# Shaping a minibinder against a methyltransferase domain-containing protein

A phenylalanine in a glycine-rich loop was the landmark of this site on the target, a methyltransferase domain-containing protein. The first helix of a 66-residue minibinder lay across its ring. All structures and outcomes described here came from computation, and none was measured experimentally.

Target sequence: MASGTPERRQIRFDVLSQVGNMAGASVLDIGCGFGDFYQYLKDRDIRAKYTGYDINGDLIKICRNKFPEADFEVKDIQKDTIFEKFDFVFSSQTFNNKLQYDDNEKVIKDVLKKAYDICTDRGGVAVDMITSYVDFKEARLHYYKPEEIFSYCKTLTKRVVLRHDYPLFEFAVYMYKDFKGWGKNDTK

Starting binder: SDFEEIVAYYQVQELINDNIHDDPEEHISFLEDLLEEAEKKGNEAKAKILREVLAEAREQLEEQRQ

The two are predicted to dock like this:
């Protein structure tokens, strides 16, 4: 294994997990891949009711074999209707590959919208992706403008965090369900 | 098999996404290290993918120098 991968992944997952307290909560991991975020939660003794989604059935088969105690499902997050709600909804580095037949910007916005819609009032959404604030861009990847992703998130809710302060070439956004203003009267 | 090729593809994608570089020569060096490891382990499915990714990265660097 190339050096630095476990350390970089730990930094990334530490930042994602700062969205809120997942203990005893329901968690959805969109684009769960090989289940590395679930492994992170286990390693930190964060006891959440975890569900992993991935479009690739072979990856889900691997996850079910490796982690029989957790739920994994083959899902296309863009096309499938998601009836279940989750306290926390995550997606980590899932949409960085440059799409040949789709628009990366449209896809990430659709995913953010759906993640927001299926998130409960008590939880939050945390999504990370590769940043356009780099000196070199690999041709195979799509680089997201953090300010444009933040601006889009603000169309969904007033409660948005942009994390672009950790030592990786990426950023994360958190979204929480919106709020109404405080009333004039201090009531009980 | 198709399963082994699919798994290798996603393993390579995960490694790239975990190790983003903002310097093309560091990116190429990283890919060269991955390919060397795959060849030593006899993982031909991963090696084939890495040869393609590496060739693309080298071509990109040559275009940038022109």
């Amino acid at each position: 294994m190339a050096s630095g991968t476990p350390e970089r992944r730990q930094i990334r997952f530490d930042v994602l997990s700062q969205v809120g307290n997942m203990a005893g909560a329901s968690v959805l991991d969109i684009g769960c891949g090989f289940g590395d975020f679930y492994q992170y939660l286990k390693d930190r003794d964060i006891r959440a009711k975890y569900t992993g989604y991935d479009i690739n059935g072979d990856l889900i088969k691997i996850c079910r074999n490796k982690f029989p105690e957790a739920d994994f499902e083959v899902k296309d997050i863009q096309k499938d209707t998601i009836f279940e709600k989750f306290d926390f909804v995550f997606s980590s580095q899932t949409f960085n590959n440059k799409l040949q037949y789709d628009d990366n910007e449209k896809v990430i916005k659709d995913v953010l919208k759906k993640a927001y819609d299926i998130c409960t009032d008590r939880g939050g959404v945390a999504v990370d992706m590769i940043t356009s604030y780099v000196d070199f861009k690999e041709a195979r990847l799509h680089y997201y403008k953090p300010e444009e992703i933040f601006s889009y998130c603000k169309t969904l809710t007033k409660r948005v965090v942009l994390r672009h302060d950790y030592p990786l070439f990426e950023f994360a956004v958190y979204m929480y369900k919106d709020f109404k203003g405080w009333g004039k009267n201090d009531t009980k | 098999s198709d399963f082994e090729e699919i798994v290798a593809y996603y393993q390579v994608q995960e490694l790239i996404n975990d190790n983003i570089h903002d310097d093309p020569e560091e990116h190429i060096s990283f890919l060269e290290d991955l390919l060397e490891e795959a060849e030593k382990k006899g993982n031909e499915a991963k090696a084939k993918i890495l040869r393609e990714v590496l060739a693309e990265a080298r071509e990109q660097l040559e275009e940038q120098r022109q």

That ring, target Phe34, met binder Val7, Tyr10 and Gln11. Farther along helix 1, binder Asp18 paired with target Arg9 and Arg12. The binder's following loop reached target Ile130 and Phe169, while helices 2 and 3 covered the target loop from Phe136 to Arg140.

Each round made replacements in the template, meaning the best binder so far, and was compared with it.

## Round 1: p.His21Ala

The replacement p.His21Ala was predicted to improve binding and entered the template. In the binder loop, histidine had only grazed target Arg8, Phe136 and Phe169, and alanine stayed in light contact with the phenylalanines. Nearby, binder Asn17 gained a hydrogen bond to the backbone of target Gln93. Binder Asp22 traded its backbone-to-backbone bond with target Phe136 for side-chain bonds to the backbone of Asp135 and Phe136. Removing a bulky, little-used side chain may have let its neighbors settle.

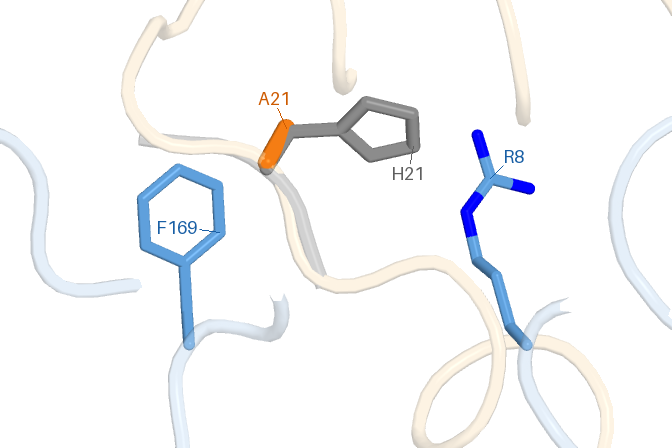
The p.His21Ala site, with the old side chain in gray, the new one in orange, and target Arg8 and Phe169 in blue. Here and below, any dashes link polar atoms that lie close in one sampled model; some don't hold up in repeat predictions, and the text doesn't count them.

## Round 2: p.Phe3Tyr, p.Leu15Asp, p.Asn17Leu

Together, p.Phe3Tyr, p.Leu15Asp and p.Asn17Leu gave a large predicted loss and were dropped. All lay in helix 1. Tyr3 still rested on target Ile62 but no longer on Asp58, and Asp15 lost leucine's faint contact with target Thr5. Leu17 lay against target Asn96 and Leu141 but could not reproduce asparagine's hydrogen bonds to Asn96 and the Gln93 backbone. Leaving those polar groups unpaired was a plausible cost, though no replacement was tested alone.

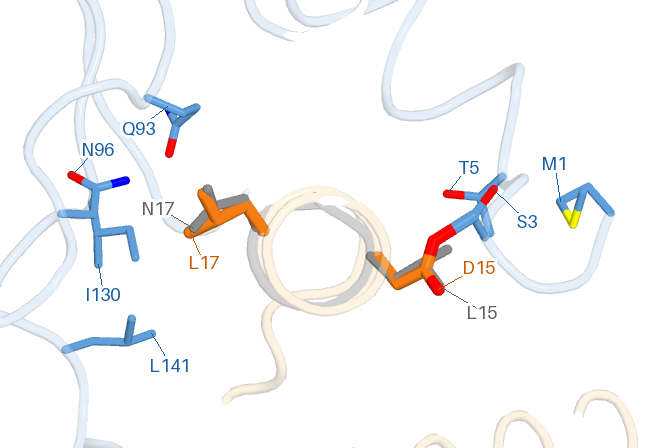
The replacements p.Asn17Leu and p.Leu15Asp, with target Thr5, Gln93, Asn96 and Leu141.

## Round 3: p.Ile6Thr, p.Asn17Glu, p.Asp22Asn

With p.Ile6Thr, p.Asn17Glu and p.Asp22Asn, predicted affinity was about the same, so the template stood. Binder Thr6, like isoleucine, only skimmed target Asn56 and Asp58. Binder Glu17 lost target Gln93 but kept a hydrogen bond to Asn96, suggesting that the latter mattered more. In the loop, Asn22 removed a negative charge beside target Asp135 and bonded to its side chain, while giving up the bond to Phe136. Gains and losses may have cancelled.

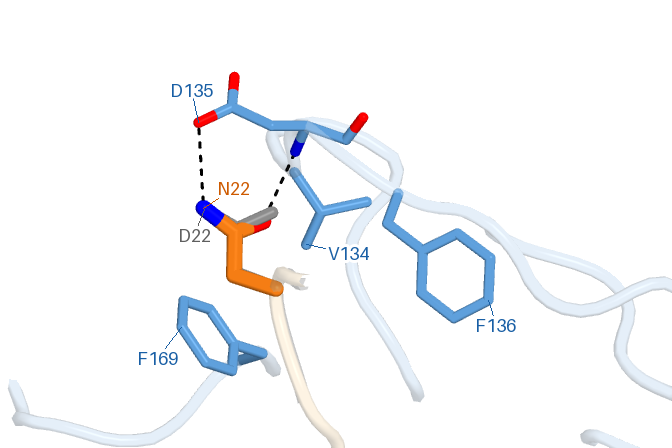
The replacement p.Asp22Asn beside target Val134, Asp135, Phe136 and Phe169.

## Round 4: p.Ile16Phe, p.Asp18Glu, p.Val53Ile

The set p.Ile16Phe, p.Asp18Glu and p.Val53Ile was strongly disfavored by the calculation and was not kept. Binder Phe16 gained packing against target Glu138, Arg140 and Leu141, whereas Ile53 in helix 3 hardly reached Arg140. Binder Glu18 kept the salt bridge to target Arg12 but lost Arg9, and neighboring Asn17 lost its contacts with target Arg12 and Gln93. Larger side chains on either side of Asn17 may have displaced the end of helix 1.

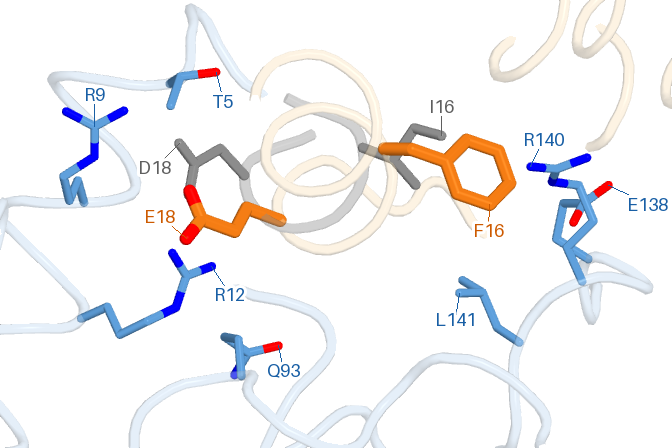
The replacements p.Asp18Glu and p.Ile16Phe, with target Arg9, Arg12, Glu138, Arg140 and Leu141.

## Round 5: p.Glu14Lys, p.Asp18Glu, p.Pro24Asn

After p.Glu14Lys, p.Asp18Glu and p.Pro24Asn, predicted affinity fell sharply, leaving the template unchanged. Lys14 in helix 1 formed a salt bridge with target Asp36 but brought positive charge close to Arg9. Binder Glu18 this time kept target Arg9, lost Arg12 and approached the like-charged Asp36. Asn24 in helix 2 met target Phe136 as proline had. Binder Asn17 again lost target Arg12 and Gln93, which cast suspicion on the extra methylene of Glu18 without isolating it.

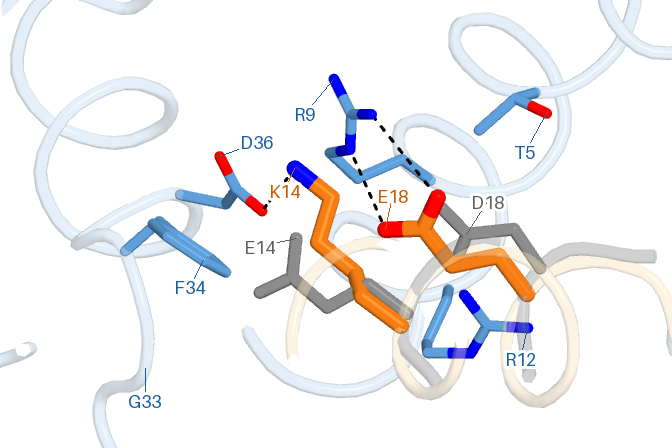
The replacements p.Asp18Glu and p.Glu14Lys among target Arg9, Arg12, Phe34 and Asp36.

## Round 6: p.Tyr10Ala, p.Glu14Ala, p.Val53Phe

Combining p.Tyr10Ala, p.Glu14Ala and p.Val53Phe produced a predicted gain, and all were carried forward. Binder Ala10 lost target Asn56 but still touched Phe34 and Leu59, while binder Val7 gained target Ile62. Ala14 gave up contact with target Phe34 but removed an acid from beside Asp36. Phe53 offered a broader surface to target Arg140, and binder Gln60 lost its packing against target Glu138. Less repulsion, a closer-fitting helix or an aromatic ring against arginine could each have helped.

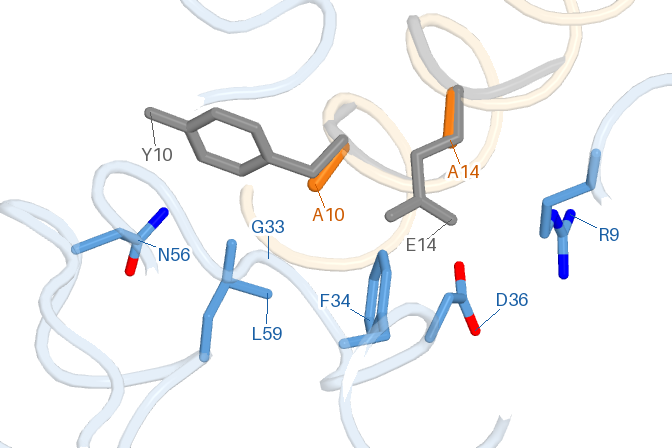
The replacements p.Tyr10Ala and p.Glu14Ala, with target Phe34, Asp36, Asn56 and Leu59.

## Round 7: p.Gln13Arg

On its own, p.Gln13Arg was predicted to impair binding, so glutamine stayed. From helix 1, Gln13 had hydrogen-bonded to target Asn97, whereas arginine merely leaned against it. The shorter, neutral amide probably suited the geometry of that bond better.

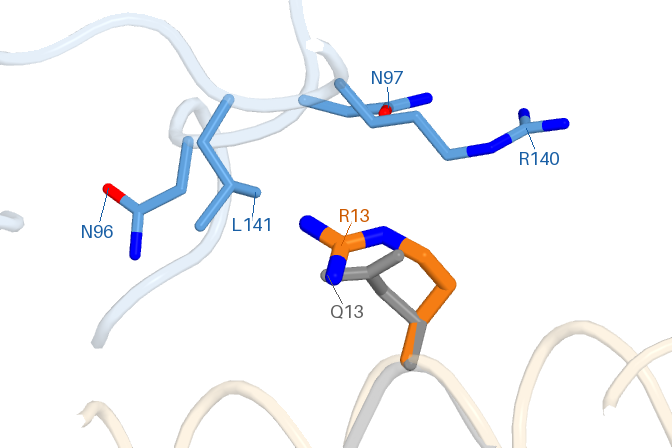
The replacement p.Gln13Arg near target Asn96, Asn97, Arg140 and Leu141.

## Round 8: p.Gln11Arg, p.Asn17Leu, p.Ile20Leu

For p.Gln11Arg, p.Asn17Leu and p.Ile20Leu, predicted affinity was much lower, and the template was retained. Binder Arg11 still lay on target Phe34, and Leu20 in the loop still met target Ile130 and Phe169. The clearest change was at binder Leu17, which kept its backbone bond to target Arg12 but lost the side-chain bonds to Gln93 and Asn96. As in round 2, this suggested a need for a polar side chain, although the other replacements could have contributed.

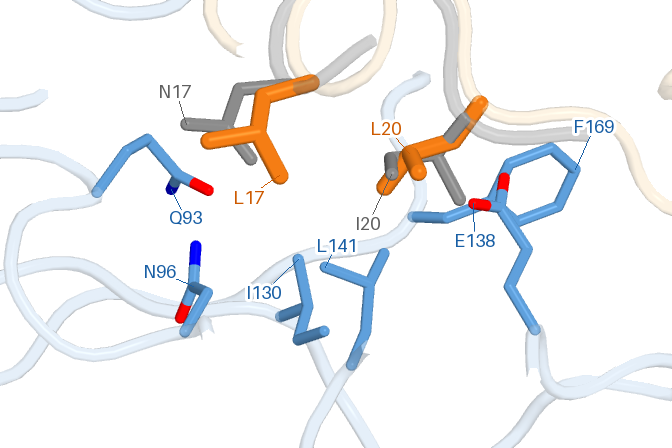
The replacements p.Asn17Leu and p.Ile20Leu, with target Gln93, Asn96, Ile130 and Phe169.

## Round 9: p.Gln13Glu, p.Asn19Glu, p.Pro24Val

Introducing p.Gln13Glu, p.Asn19Glu and p.Pro24Val led to a large predicted loss, and none was adopted. In the template, Gln13 had bonded to target Asn97, Asn19 had bonded to target Thr5 and Arg8, and Pro24 had rested on target Phe136. The variant could not be placed reliably on the target, so no new contacts were available to explain the result.

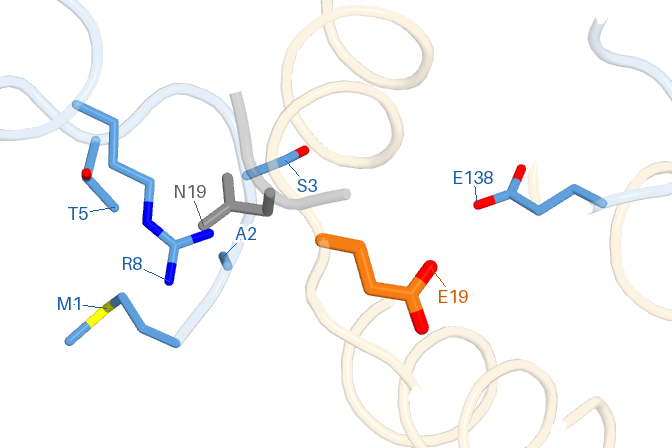
The p.Asn19Glu site, with target residues including Thr5, Arg8 and Glu138.

## Round 10: p.Asp22Glu

The single replacement p.Asp22Glu left predicted affinity essentially level and was not taken up in this round. Glutamate kept contact with target Phe169 but lost the packing and backbone hydrogen bonds along target Val134 to Phe136. It also no longer sat close to the charge of target Asp135, a relief that may have offset those losses.

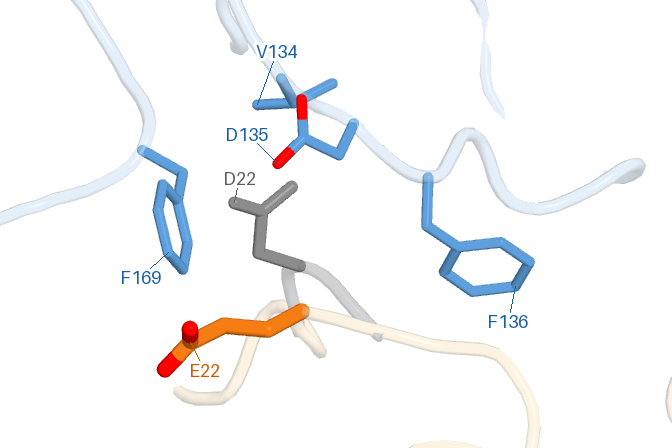
The replacement p.Asp22Glu alongside target Val134, Asp135, Phe136 and Phe169.

## Round 11: p.Asn19Gln

With p.Asn19Gln, predicted affinity fell steeply, and asparagine remained. At the start of the binder loop, Asn19 had hydrogen-bonded to Thr5 and Arg8 on the target's N-terminal helix. Glutamine lost these bonds and simply lay against Arg8, and new packing between binder Ile6 and target Asp58 did not compensate. Since the amide group was the same, the likely problem was reach: one more methylene carried it out of position.

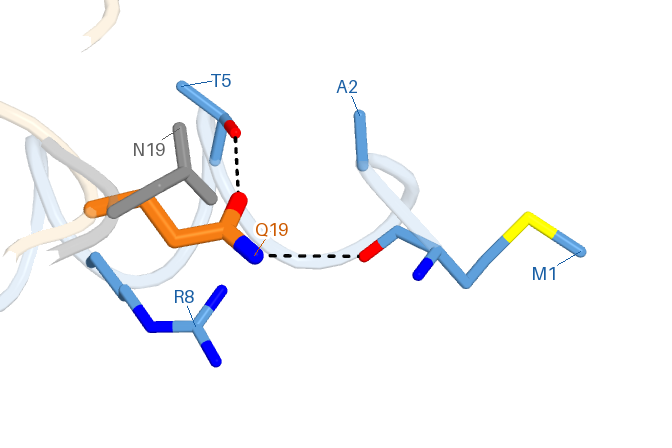
The replacement p.Asn19Gln, with target Met1, Ala2, Thr5 and Arg8.

## Round 12: p.Val7Leu

The replacement p.Val7Leu was disfavored by the calculation and set aside. Valine in helix 1 had spanned target Phe34 and Ile62, while leucine touched only Phe34. Both side chains are hydrophobic, so valine's compact, beta-branched shape appeared to be the better fit for this gap.

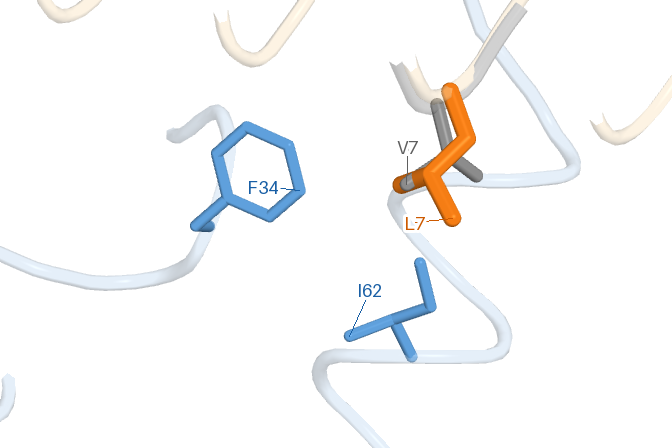
The replacement p.Val7Leu beside target Phe34 and Ile62.

## Round 13: p.Ile6Phe, p.Ile16Thr, p.Gln60Tyr

Jointly, p.Ile6Phe, p.Ile16Thr and p.Gln60Tyr were predicted to impair binding severely, and the template held. The binder's Ile6 and Ile16 had made only glancing contacts, but Gln60 in helix 3 had hydrogen-bonded to the backbone of target Lys137 and Ala139. Tyrosine would struggle to copy that arrangement. With no dependable model of the variant complex, however, the cause remained open.

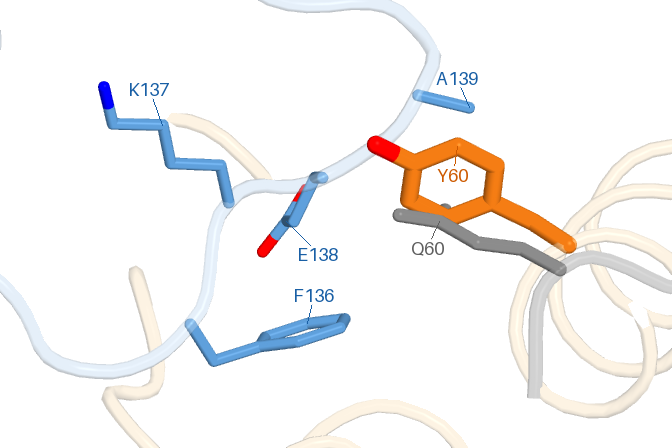
The p.Gln60Tyr site, with target Phe136, Lys137, Glu138 and Ala139.

## Round 14: p.Ile6Asn, p.Asp22Glu, p.Asp23Thr

With p.Ile6Asn, p.Asp22Glu and p.Asp23Thr, predicted affinity rose, and this variant became the template. Asn6 in helix 1 hydrogen-bonded to target Asn56 and Asp58, which isoleucine had only brushed. In the loop, Glu22 again touched just target Phe169, and Thr23 was as marginal against target Phe136 as aspartate had been. Because p.Asp22Glu alone had been neutral, the new bonds from Asn6 were the likeliest explanation, though Thr23 could not be excluded.

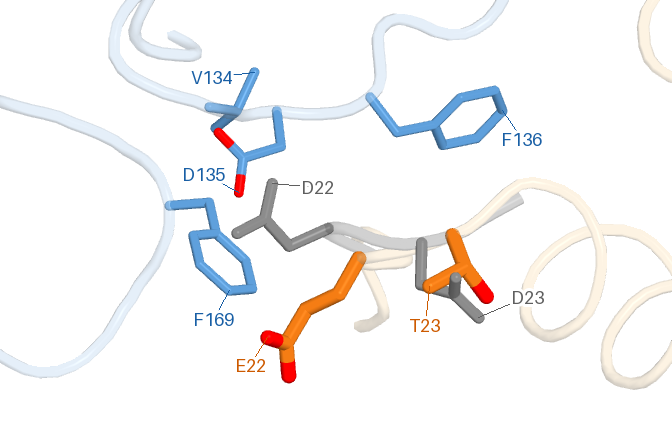
The replacements p.Asp22Glu and p.Asp23Thr near target Val134, Asp135, Phe136 and Phe169.

## Round 15: p.Leu15His

Making p.Leu15His brought no appreciable change in predicted affinity, so leucine was kept. Histidine in helix 1 exchanged a faint contact with target Thr5 for packing against Met1. Binder Glu37 gained a hydrogen bond to the backbone of target Met1, while binder Asp18 lost its backbone bond to target Arg8, apparently an even trade.

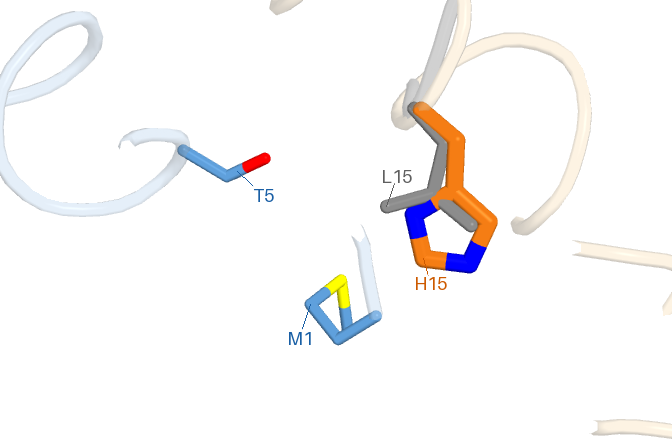
The replacement p.Leu15His, with target Met1 and Thr5.

## Round 16: p.Glu22Trp

The replacement p.Glu22Trp resulted in a predicted loss and was discarded. Tryptophan lay against target Phe169 just as glutamate had, so the contacts did not explain the difference. A bulky aromatic group may have suited this loop position less well than the smaller, polar Asp, Asn and Glu.

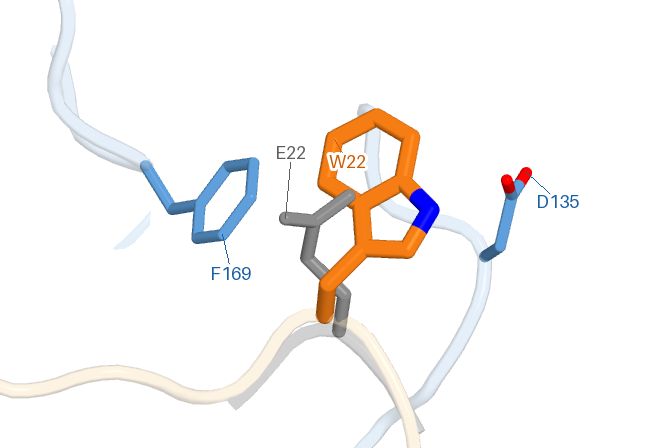
The replacement p.Glu22Trp next to target Asp135 and Phe169.

## The best design and what the target wanted

The round 14 template was the best overall, with much higher predicted affinity than the starting binder and a confidently modelled interface. It carried p.Ile6Asn, p.Tyr10Ala, p.Glu14Ala, p.His21Ala, p.Asp22Glu, p.Asp23Thr and p.Val53Phe.

Final binder: SDFEENVAYAQVQALINDNIAETPEEHISFLEDLLEEAEKKGNEAKAKILREFLAEAREQLEEQRQ

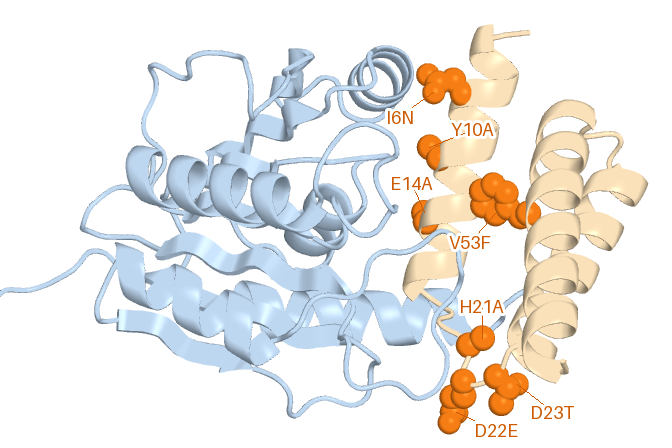
The whole final complex, with the target in pale blue, the binder in pale orange, and side chains that differ from the start as orange spheres.

The predictions favored short polar side chains where helix 1 met the loop: binder Asn17 for target Gln93 and Asn96, Asp18 for target Arg9 and Arg12, and Asn19 for target Thr5 and Arg8. The evidence was cleanest for Asn19, which was tested alone. The favored design also placed amides at binder positions 6, 13 and 60, facing target Asn56 and Asp58, Asn97, and the backbone of Lys137 and Ala139, respectively.

Around target Phe34, the calculation preferred compact Val7 and, within a combined change, alanines at binder positions 10 and 14. It also preferred alanine to histidine at position 21. Binder Phe3, Ile20 and Phe53 supplied packing against target Ile62, Phe169 and Arg140, respectively, while positions 15 and 22 allowed some variety.

The predictions argued against lengthening binder residues 7, 13 or 19 and against tryptophan at 22. From combined changes, they also warned against glutamate at 18 and leucine at 17. At this site, a side chain of the right length with a polar partner generally fared better than added bulk.